# Interface mutations in a minibinder against an unannotated Actinomycetes protein

The target was an unannotated protein from an Actinomycetes bacterium, possibly a single domain of it.

Target sequence: MHHGDMKISRVIALSLSLALTSAGPTFADPAPTPTYDFKTLMEQYKIAKSAFQAEMSAREHLRATINQNFMSAVNDANRIAKNALRATKIPSAKSEVLAIQKAAIALANATRYSAILAMGQPPEEPLAPTKQEHSSKVAPLKKTKSPKVSASPSS

Starting binder sequence: KKRRERLRKRKKRITKRFRAMIKAIERAARRSKDPEVAKYFKAARRIIRKSRRFNLRFFPRILENA

Predicted complex (target, then binder):
Amino acid sequence: MHHGDMKISRVIALSLSLALTSAGPTFADPAPTPTYDFKTLMEQYKIAKSAFQAEMSAREHLRATINQNFMSAVNDANRIAKNALRATKIPSAKSEVLAIQKAAIALANATRYSAILAMGQPPEEPLAPTKQEHSSKVAPLKKTKSPKVSASPSS
Amino acid sequence: KKRRERLRKRKKRITKRFRAMIKAIERAARRSKDPEVAKYFKAARRIIRKSRRFNLRFFPRILENA
């Protein structure tokens, strides 16, 4: 269980709660007990799965961006230091160039490490709903009971 | 939540290190009597500022998701 470290997994948790509220008040058809509305649960699962996949893709892009920034910073530090070392013969200037190069690379490393750490754990993959017993059909509980009556208290 | 607080503290430390590094580069540039080395310190400052901008723009997005 490694979802708790990422805010991304919040979306996945929310989609499961809707399944628990599909047992409408007693005004729907007197169909079989609608403890599980598999069709609705499957729709919610598909939405959660799509969000999970989008988040995993965003995480991959984010990681690539972090690593690209690191490599660019290191390459720039090395290239500029090499050019400066070729251009000067003054020992104290060479020493300063090397100290700055080393510090720049250390800072690039610290930045990369902190950014990857901040990404944390990936989100948990949503779980597909389980089909209940062979009910030959799920009664269509999606019908609203207020065809022309206004305000079923939508709440 | 506690993780978000730790990340904020880490971001703060990294930002201080960028600031300290920029100051160190500026001091080195002022001390340098070699014009080629002065060019290097200007280029190094630009590189550090670029990395700092990345840090400032990127970390809020990560913390928002933490």

Every structure and outcome reported here reflects a computational prediction of the interface, not a laboratory measurement.

## Contacts along the two binder helices

The first variant gave the binder glycine in place of Arg3, proline in place of Arg31 and leucine in place of Glu36. In the first helix, Arg3 had grazed target Leu117 to Gly120 and Arg31 had formed a salt bridge with target Glu96; in the second, Glu36 had rested against target Ala87. With these mutations in place, the binder was predicted to bind worse and could not be positioned reliably. Losing the salt bridge or disturbing the helix with proline may have contributed.

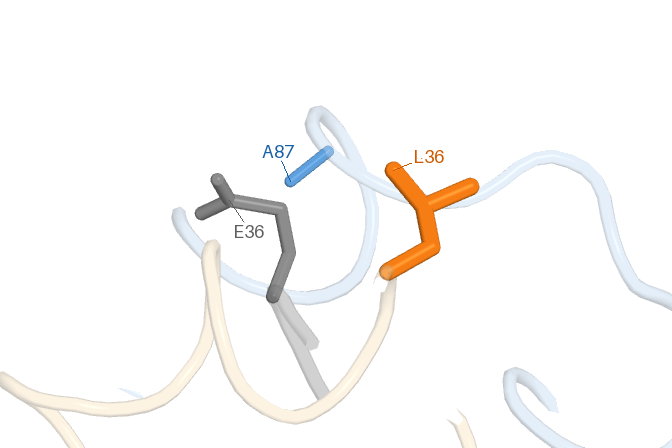
Leucine (orange) in place of binder Glu36 (gray) near target Ala87 (blue), with the variant superimposed on the earlier pose. These views use one predicted model apiece and draw its polar contacts as dashes; some don't hold up in repeat predictions, and the text doesn't count them.

The next variant of the starting binder had glutamate in place of Arg4, alanine in place of Phe59 and isoleucine in place of Ala66. Only Phe59 had held a consistent contact, with target Ser114. Under this variant, interaction was predicted to be disfavoured, and no dependable arrangement emerged. Removal of the aromatic ring was a plausible cause, although it was not tested alone.

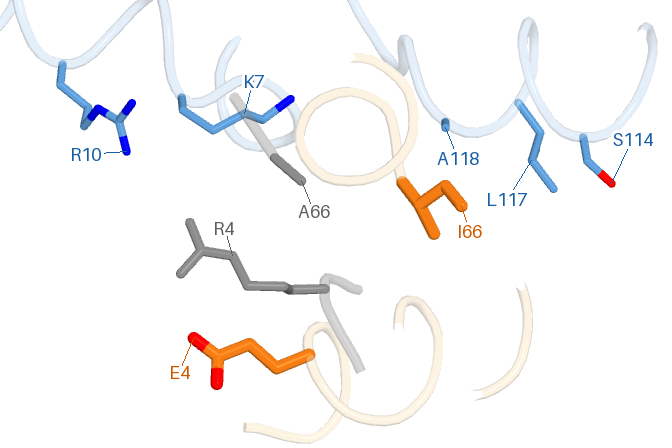
Isoleucine in place of binder Ala66 and glutamate in place of Arg4, overlaid on the earlier pose, with target Ser114, Leu117 and Ala118.

Lysine in place of Arg4, leucine in place of Tyr40 and methionine in place of Phe59 followed. Binder Tyr40, in the second helix, had lain among target Ile80, Ala81, Ala84, Val97 and Ile100, hydrogen bonding to the Val97 backbone. Once these mutations were introduced, the design became a weaker predicted binder with an uncertain placement. Leucine could not supply that hydrogen bond and probably filled the site less well.

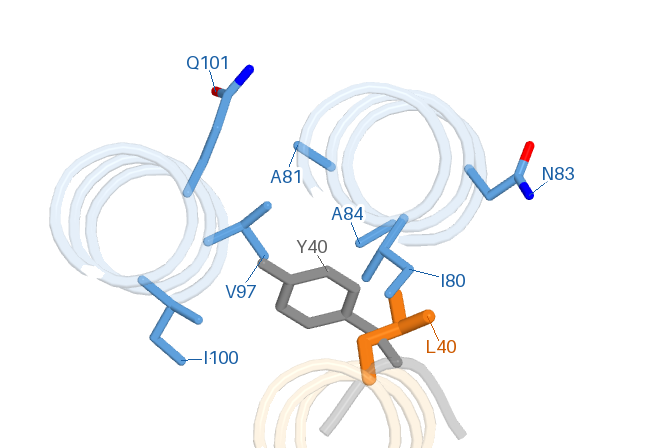
Leucine in place of binder Tyr40, with target Ile80, Ala84, Val97 and Ile100.

A single mutation put tyrosine in place of Met21, a first-helix residue that had contacted target Ala103, Ala104 and Leu107. Following this change, the target was expected to be bound worse than by the starting binder, which remained the best design so far. The complex was poorly defined; a rigid ring may have suited this nonpolar patch less well than flexible methionine.

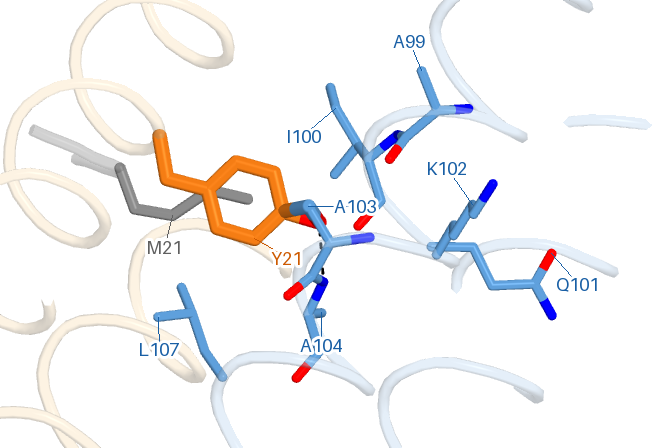
Tyrosine in place of binder Met21, with target Ile100, Ala103, Ala104 and Leu107.

Lysine in place of Ala28, histidine in place of Ser51 and methionine in place of Asn55 were examined together. The original side chains had only just reached target Glu96, Ala73 and Thr111, respectively. Predicted binding was enhanced, and all three mutations were carried forward. In a shifted pose, binder Lys28 formed a salt bridge with target Glu96 and leaned on target Ile100. Binder His51 met target Ala73 and hydrogen bonded to target Asp76, while binder Met55 lay against target Thr111. The longer side chains apparently closed gaps, though their contributions could not be separated.

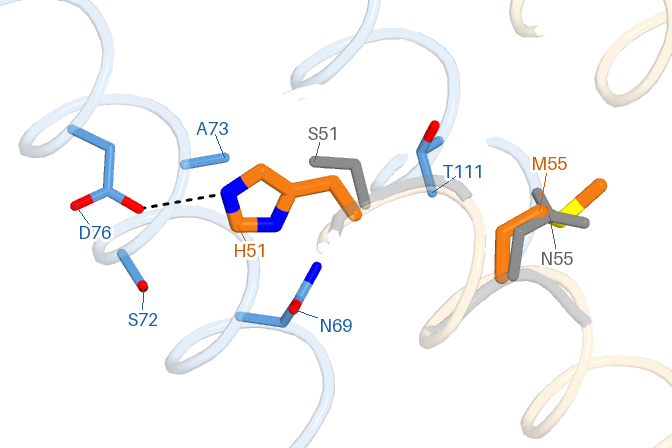
Histidine in place of binder Ser51 and methionine in place of Asn55 near target Ala73, Asp76 and Thr111, with the old binder overlaid on the new pose.

## The target surface from Ala110 to Met119

The updated binder then received isoleucine in place of Arg3, tryptophan in place of Arg61 and valine in place of Ile62. Its Arg3 had hydrogen bonded to the backbone of target Ala118, its Ile62 had contacted target Ala118 and Met119, and its Arg61 had lacked a regular partner. These mutations disfavoured modelled binding and were dropped. Binder Trp61 reached target Ala118, but Ile3 and Val62 made no lasting contact, and His51 lost its hydrogen bond to target Asp76. The losses presumably outweighed the gain.

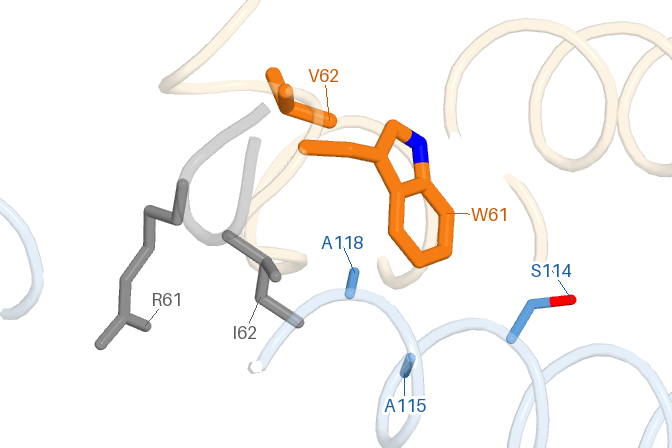
Valine in place of binder Ile62 and tryptophan in place of Arg61 near target Ser114, Ala115 and Ala118, with the old binder overlaid on the new pose.

Leucine in place of Ile14 altered a first-helix side chain that had skimmed target Ala110, Thr111 and Ser114. With leucine present, the binder was predicted to bind far better and became the best design so far. Binder Leu14 settled against target Ala110 and binder Phe41 gained contact with target Glu96, although binder His51 lost its hydrogen bond. Moving the side-chain branch away from the backbone may have improved the fit, and leucine also generally suits helices better.

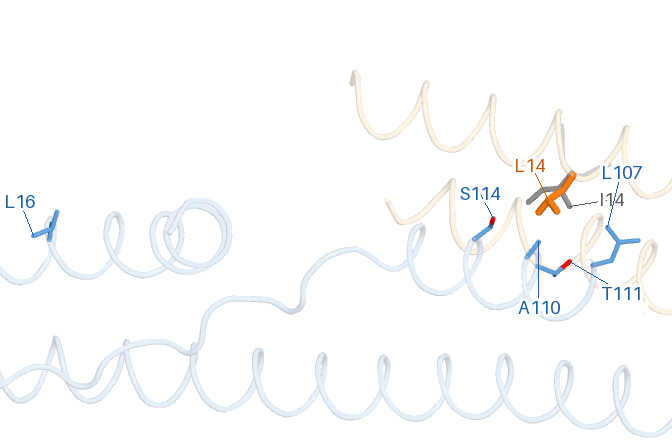
Leucine in place of binder Ile14, with target Leu107, Ala110, Thr111 and Ser114.

Another variant combined isoleucine in place of Leu7, threonine in place of His51 and leucine in place of Ile62. On the target, the first had contacted Leu117 and Ala118, the second Ala73, and the third Leu62, Ala118 and Met119. Interaction was predicted to be strongly disfavoured, and the binder found no well-defined position. Branching near the backbone at positions 7 and 51 may have strained the helices or their packing.

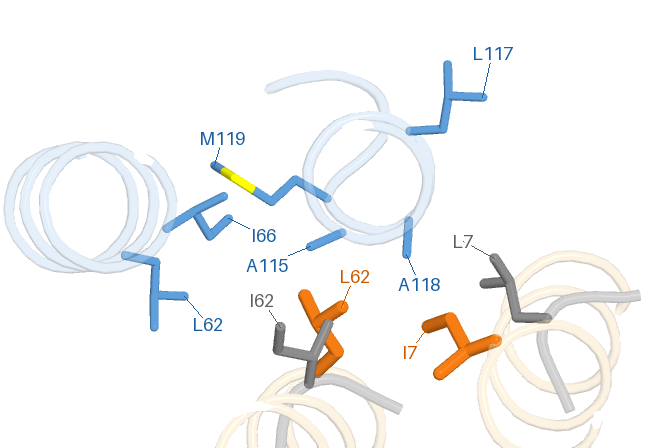
Leucine in place of binder Ile62 and isoleucine in place of Leu7, with target Leu62, Leu117, Ala118 and Met119.

## The nonpolar face around target Ile100 and Leu107

Alanine in place of Met21, serine in place of Asp34 and valine in place of Tyr40 came next. Binder Met21 had spanned target Ile100, Ala103, Ala104 and Leu107, and binder Tyr40 had occupied its site beside target Val97. From the binder's loop, Asp34 had hydrogen bonded to target Thr88 and touched target Ile90. Once mutated, the design became a much weaker predicted binder, without a trustworthy pose. Shrinking two large side chains probably removed much of the nonpolar packing.

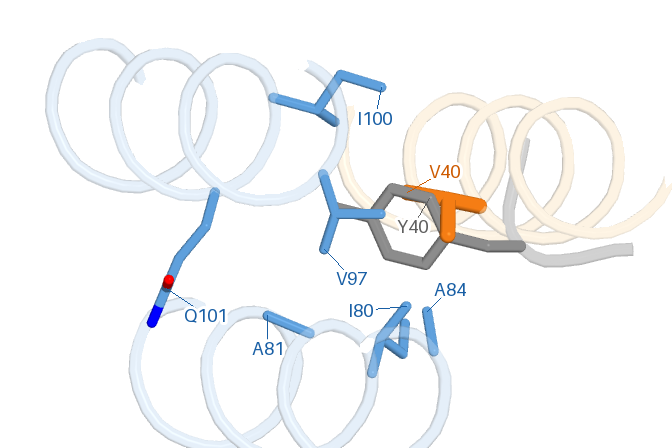
Valine in place of binder Tyr40, with target Ile80, Ala84, Val97 and Ile100.

Tryptophan in place of Arg10 and lysine in place of Arg17 were combined with isoleucine in place of Tyr40. Binder Arg10 had lain along target Ser114 and Leu117, and binder Arg17 along target Leu107. Following these mutations, the target was expected to be bound far worse than by the best design so far. No reliable geometry was obtained. Loss of the tyrosine was again a likely contributor, though the arginines may also have mattered.

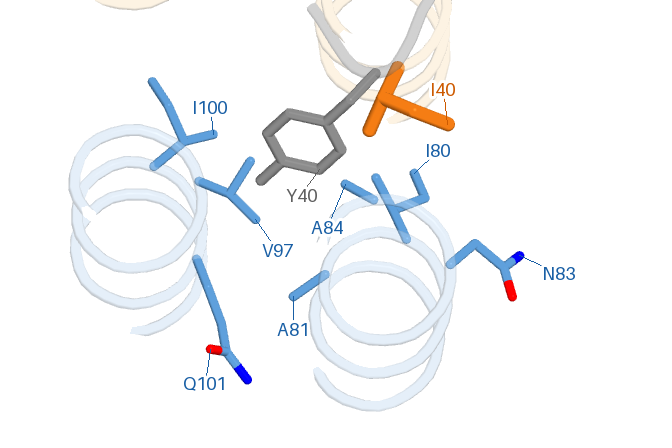
Isoleucine in place of binder Tyr40, with target Ile80, Ala84, Val97 and Ile100.

Alanine in place of Met21 was then examined alone, shortening the side chain that had stretched from target Ile100 to Leu107. Computed binding was diminished. Binder Ala21 only brushed target Leu107, and binder Phe58 lost contact with target Leu62. Together with the earlier tyrosine result, this suggested that the patch required both reach and flexibility.

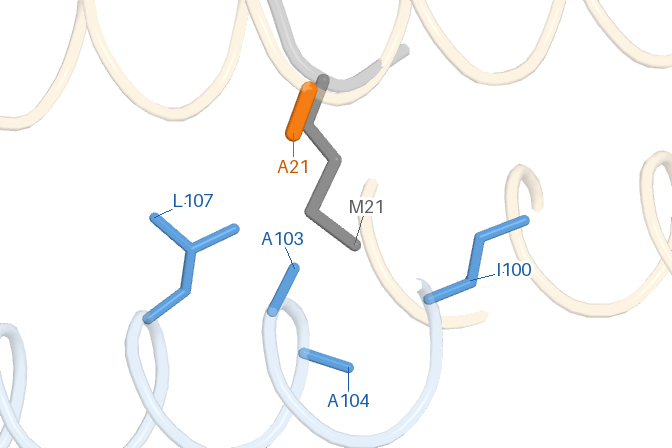
Alanine in place of binder Met21, with target Ile100, Ala103, Ala104 and Leu107.

Valine in place of Phe18 changed another first-helix residue that had rested on target Leu107. This mutation within the binding region strongly disfavoured predicted binding. Valine kept the local contact, but the second helix changed partners: binder His51 moved from target Ala73 to Leu107, and binder Phe54 took over target Thr111 from binder Met55. The ring may therefore have helped to hold the two helices in position against the target.

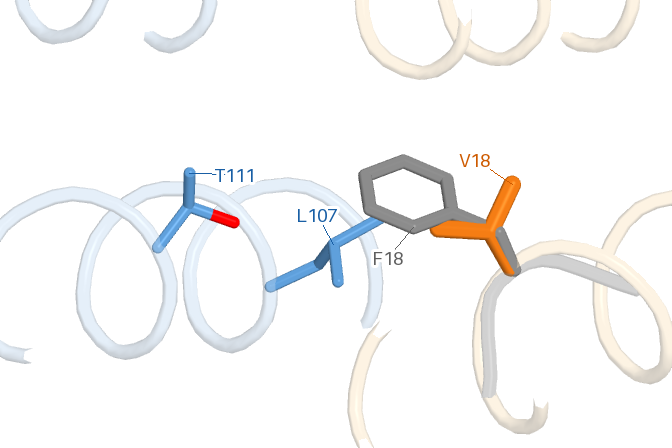
Valine in place of binder Phe18, with target Leu107 and Thr111.

## The target surface from Asn69 to Val97

The next variant had lysine in place of Arg30, serine in place of Asp34 and asparagine in place of Phe54. Binder Arg30 had made no persistent contact, Asp34 had engaged target Thr88 and Ile90, and binder Phe54 had covered target Asn69. With these mutations in place, predicted binding was about the same, and the best design so far was retained. The binder's Ser34 and Asn54 made only glancing contacts. Its His51, however, gained target Ser72 and a hydrogen bond to target Asp76, while its Phe58 exchanged target Leu62 and Thr65 for Ala115. Gains and losses may have balanced.

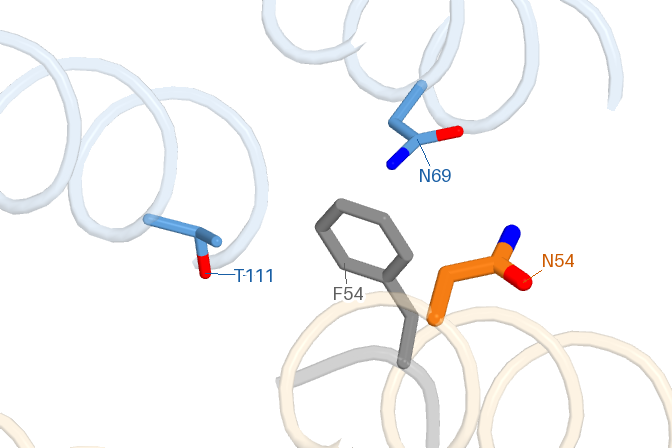
Asparagine in place of binder Phe54, with target Asn69 and Thr111.

Tyrosine in place of Arg17, phenylalanine in place of Tyr40 and leucine in place of Ala44 were introduced together. Binder Arg17 had contacted target Leu107, binder Tyr40 had bonded to the target Val97 backbone, and binder Ala44 had lightly touched target Ile80 and Ile100. Under this variant, modelled interaction was heavily disfavoured. Binder Phe40 preserved the ring contacts without the hydrogen bond, and Leu44 reached target Ala77, Ile100 and Ala104. Binder Tyr17 scarcely met target Leu107, and binder Phe41 lost target Glu96. The missing hydroxyl, crowding by leucine or loss of the arginine could each have been responsible.

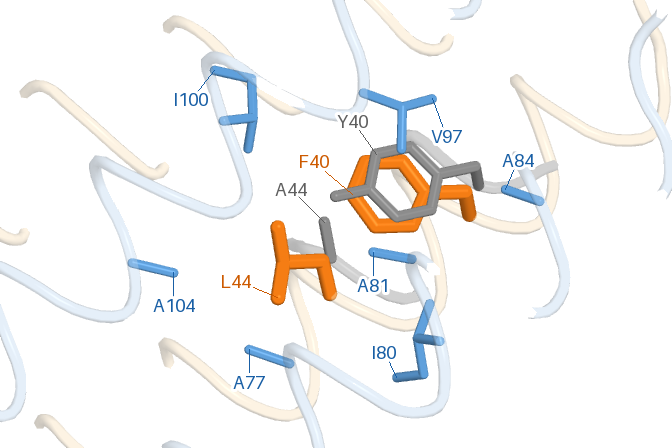
Phenylalanine in place of binder Tyr40 and leucine in place of Ala44, with target Ala77, Ile80, Val97 and Ile100.

Histidine in place of Arg3, leucine in place of Glu36 and tyrosine in place of Phe54 followed. The original residues had, respectively, grazed target Gly120 and contacted target Ala87 and Asn69. Once these were introduced, the design became a far weaker binder in the prediction. Yet binder Leu36 contacted target Ala87 and Thr88, binder Tyr54 kept target Asn69, and binder His3 brushed target Leu117 and Ala118. The contacts did not explain the decline.

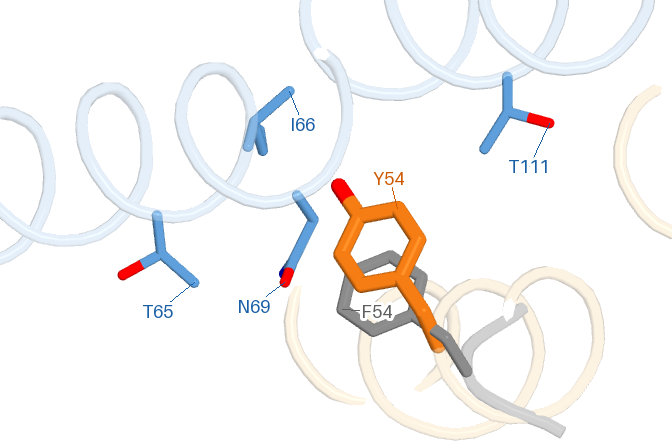
Tyrosine in place of binder Phe54, with target Thr65, Ile66, Asn69 and Thr111.

Another variant carried arginine in place of Phe18 and tryptophan in place of both Tyr40 and Ala43. The first had rested on target Leu107, and the other two had shared target Ile80. Following these mutations, the target was predicted to be bound much less well than by the best design so far, and the binder's placement became uncertain. A charge beside a nonpolar surface and two bulky rings a helical turn apart were probably difficult to accommodate.

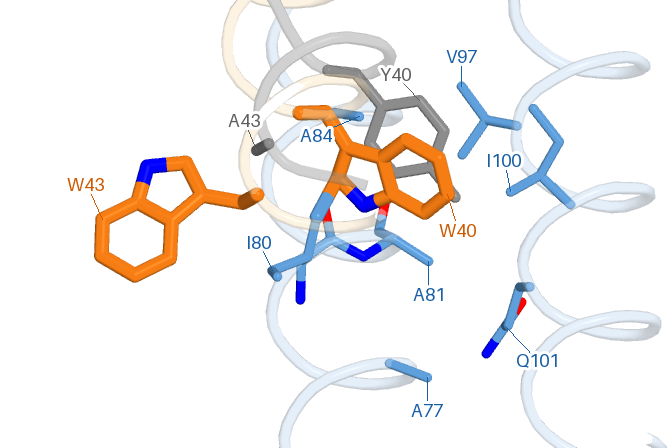
Tryptophan in place of binder Tyr40 and Ala43, with target Ile80, Ala84, Val97 and Ile100.

Alanine in place of Glu36, glutamate in place of Tyr40 and arginine in place of Lys50 were examined next. These binder positions had supplied, in order, contact with target Ala87, the ring between target Ile80 and Val97, and a salt bridge with target Asp76. Predicted binding was greatly diminished. Binder Arg50 kept the salt bridge and added a hydrogen bond to target Ser72, but binder Glu40 touched only target Asn83 and Ala84. New contacts from binder Phe41 and Ala44 to target Val97 and Ile80 seemingly could not compensate for exchanging the ring for a charge.

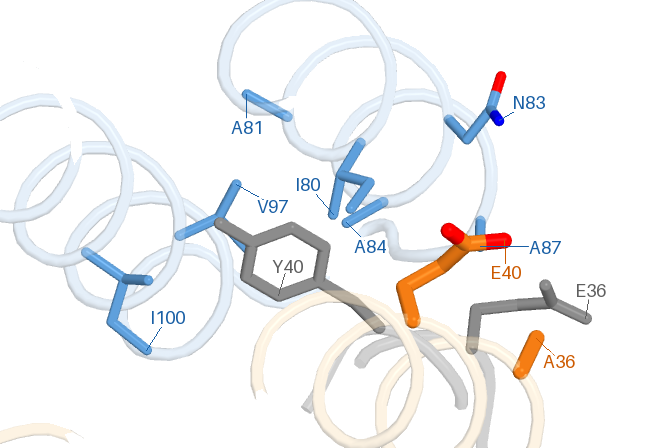
Glutamate in place of binder Tyr40 and alanine in place of Glu36, with target Ile80, Asn83, Ala84 and Ala87.

Valine in place of Glu36, methionine in place of Val37 and asparagine in place of Phe54 all lay in the second helix. On the target, the first had contacted Ala87, the second Thr88 and Ala93, and the third Asn69. These mutations favoured predicted binding and were kept. Binder Val36 and Asn54 retained their partners, while Met37 contacted target Ala93 and Val97. Binder Ile47 gained target Ala77, binder His51 regained its bond to target Asp76, and binder Lys28 shifted its packing from target Ile100 to Glu96. Binder Tyr40 lost target Ala81. Methionine's longer reach may have helped, although no variant isolated it.

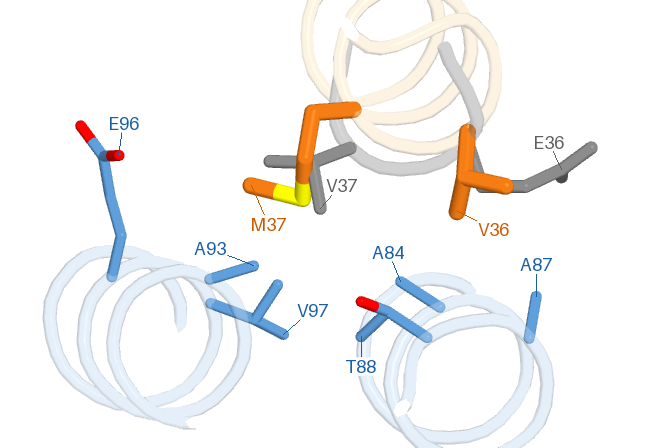
Methionine in place of binder Val37 and valine in place of Glu36, with target Ala87, Thr88, Ala93 and Val97.

## The interface as a whole

This last variant was the best design overall, with a confidently modelled interface and far better predicted binding than the starting binder. It carried Leu14, Lys28, Val36, Met37, His51, Asn54 and Met55.

Final binder sequence: KKRRERLRKRKKRLTKRFRAMIKAIERKARRSKDPVMAKYFKAARRIIRKHRRNMLRFFPRILENA

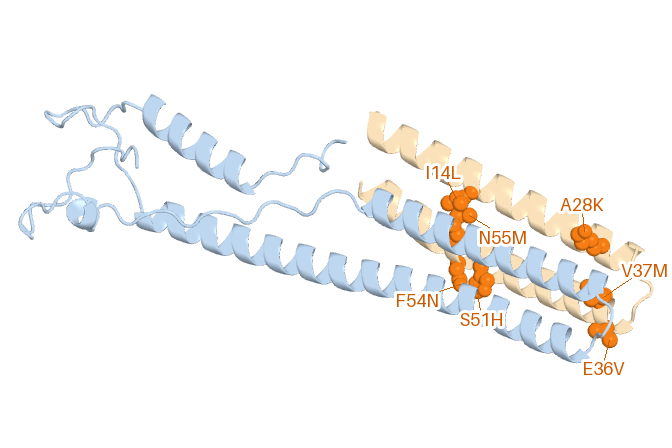
The final complex, with the target in pale blue, the binder in pale orange and side chains that differ from the start as orange spheres.

The predictions favoured a binder that covered the target's alanine-rich helices with well-fitted nonpolar side chains. Single mutations gave the clearest evidence, supporting binder Leu14 against target Ala110, binder Phe18 against target Leu107, and a flexible binder Met21 over target Ala103 and Ala104. Binder Tyr40 also appeared central, offering a ring to target Ile80, Ala84 and Ile100 and a hydrogen bond to the target Val97 backbone. Every variant that replaced it fared worse, although each carried other mutations.

Around this core, the favoured design paired binder Lys28 with target Glu96, and binder Lys50 and His51 with target Asp76. Methionines at binder positions 37 and 55 reached target Val97 and Thr111. These choices were supported only in combination, while binder positions 36 and 54 tolerated valine and asparagine.

The predictions argued against isoleucine at binder position 14, valine at 18, and alanine or tyrosine at 21. Less directly, they discouraged replacing binder Tyr40, or binder Arg3, Phe59 and Ile62 near target Ser114 to Ala118. Added bulk alone did not ensure better predicted binding, which appeared to depend on matching each side chain's shape and polarity to the surface opposite it.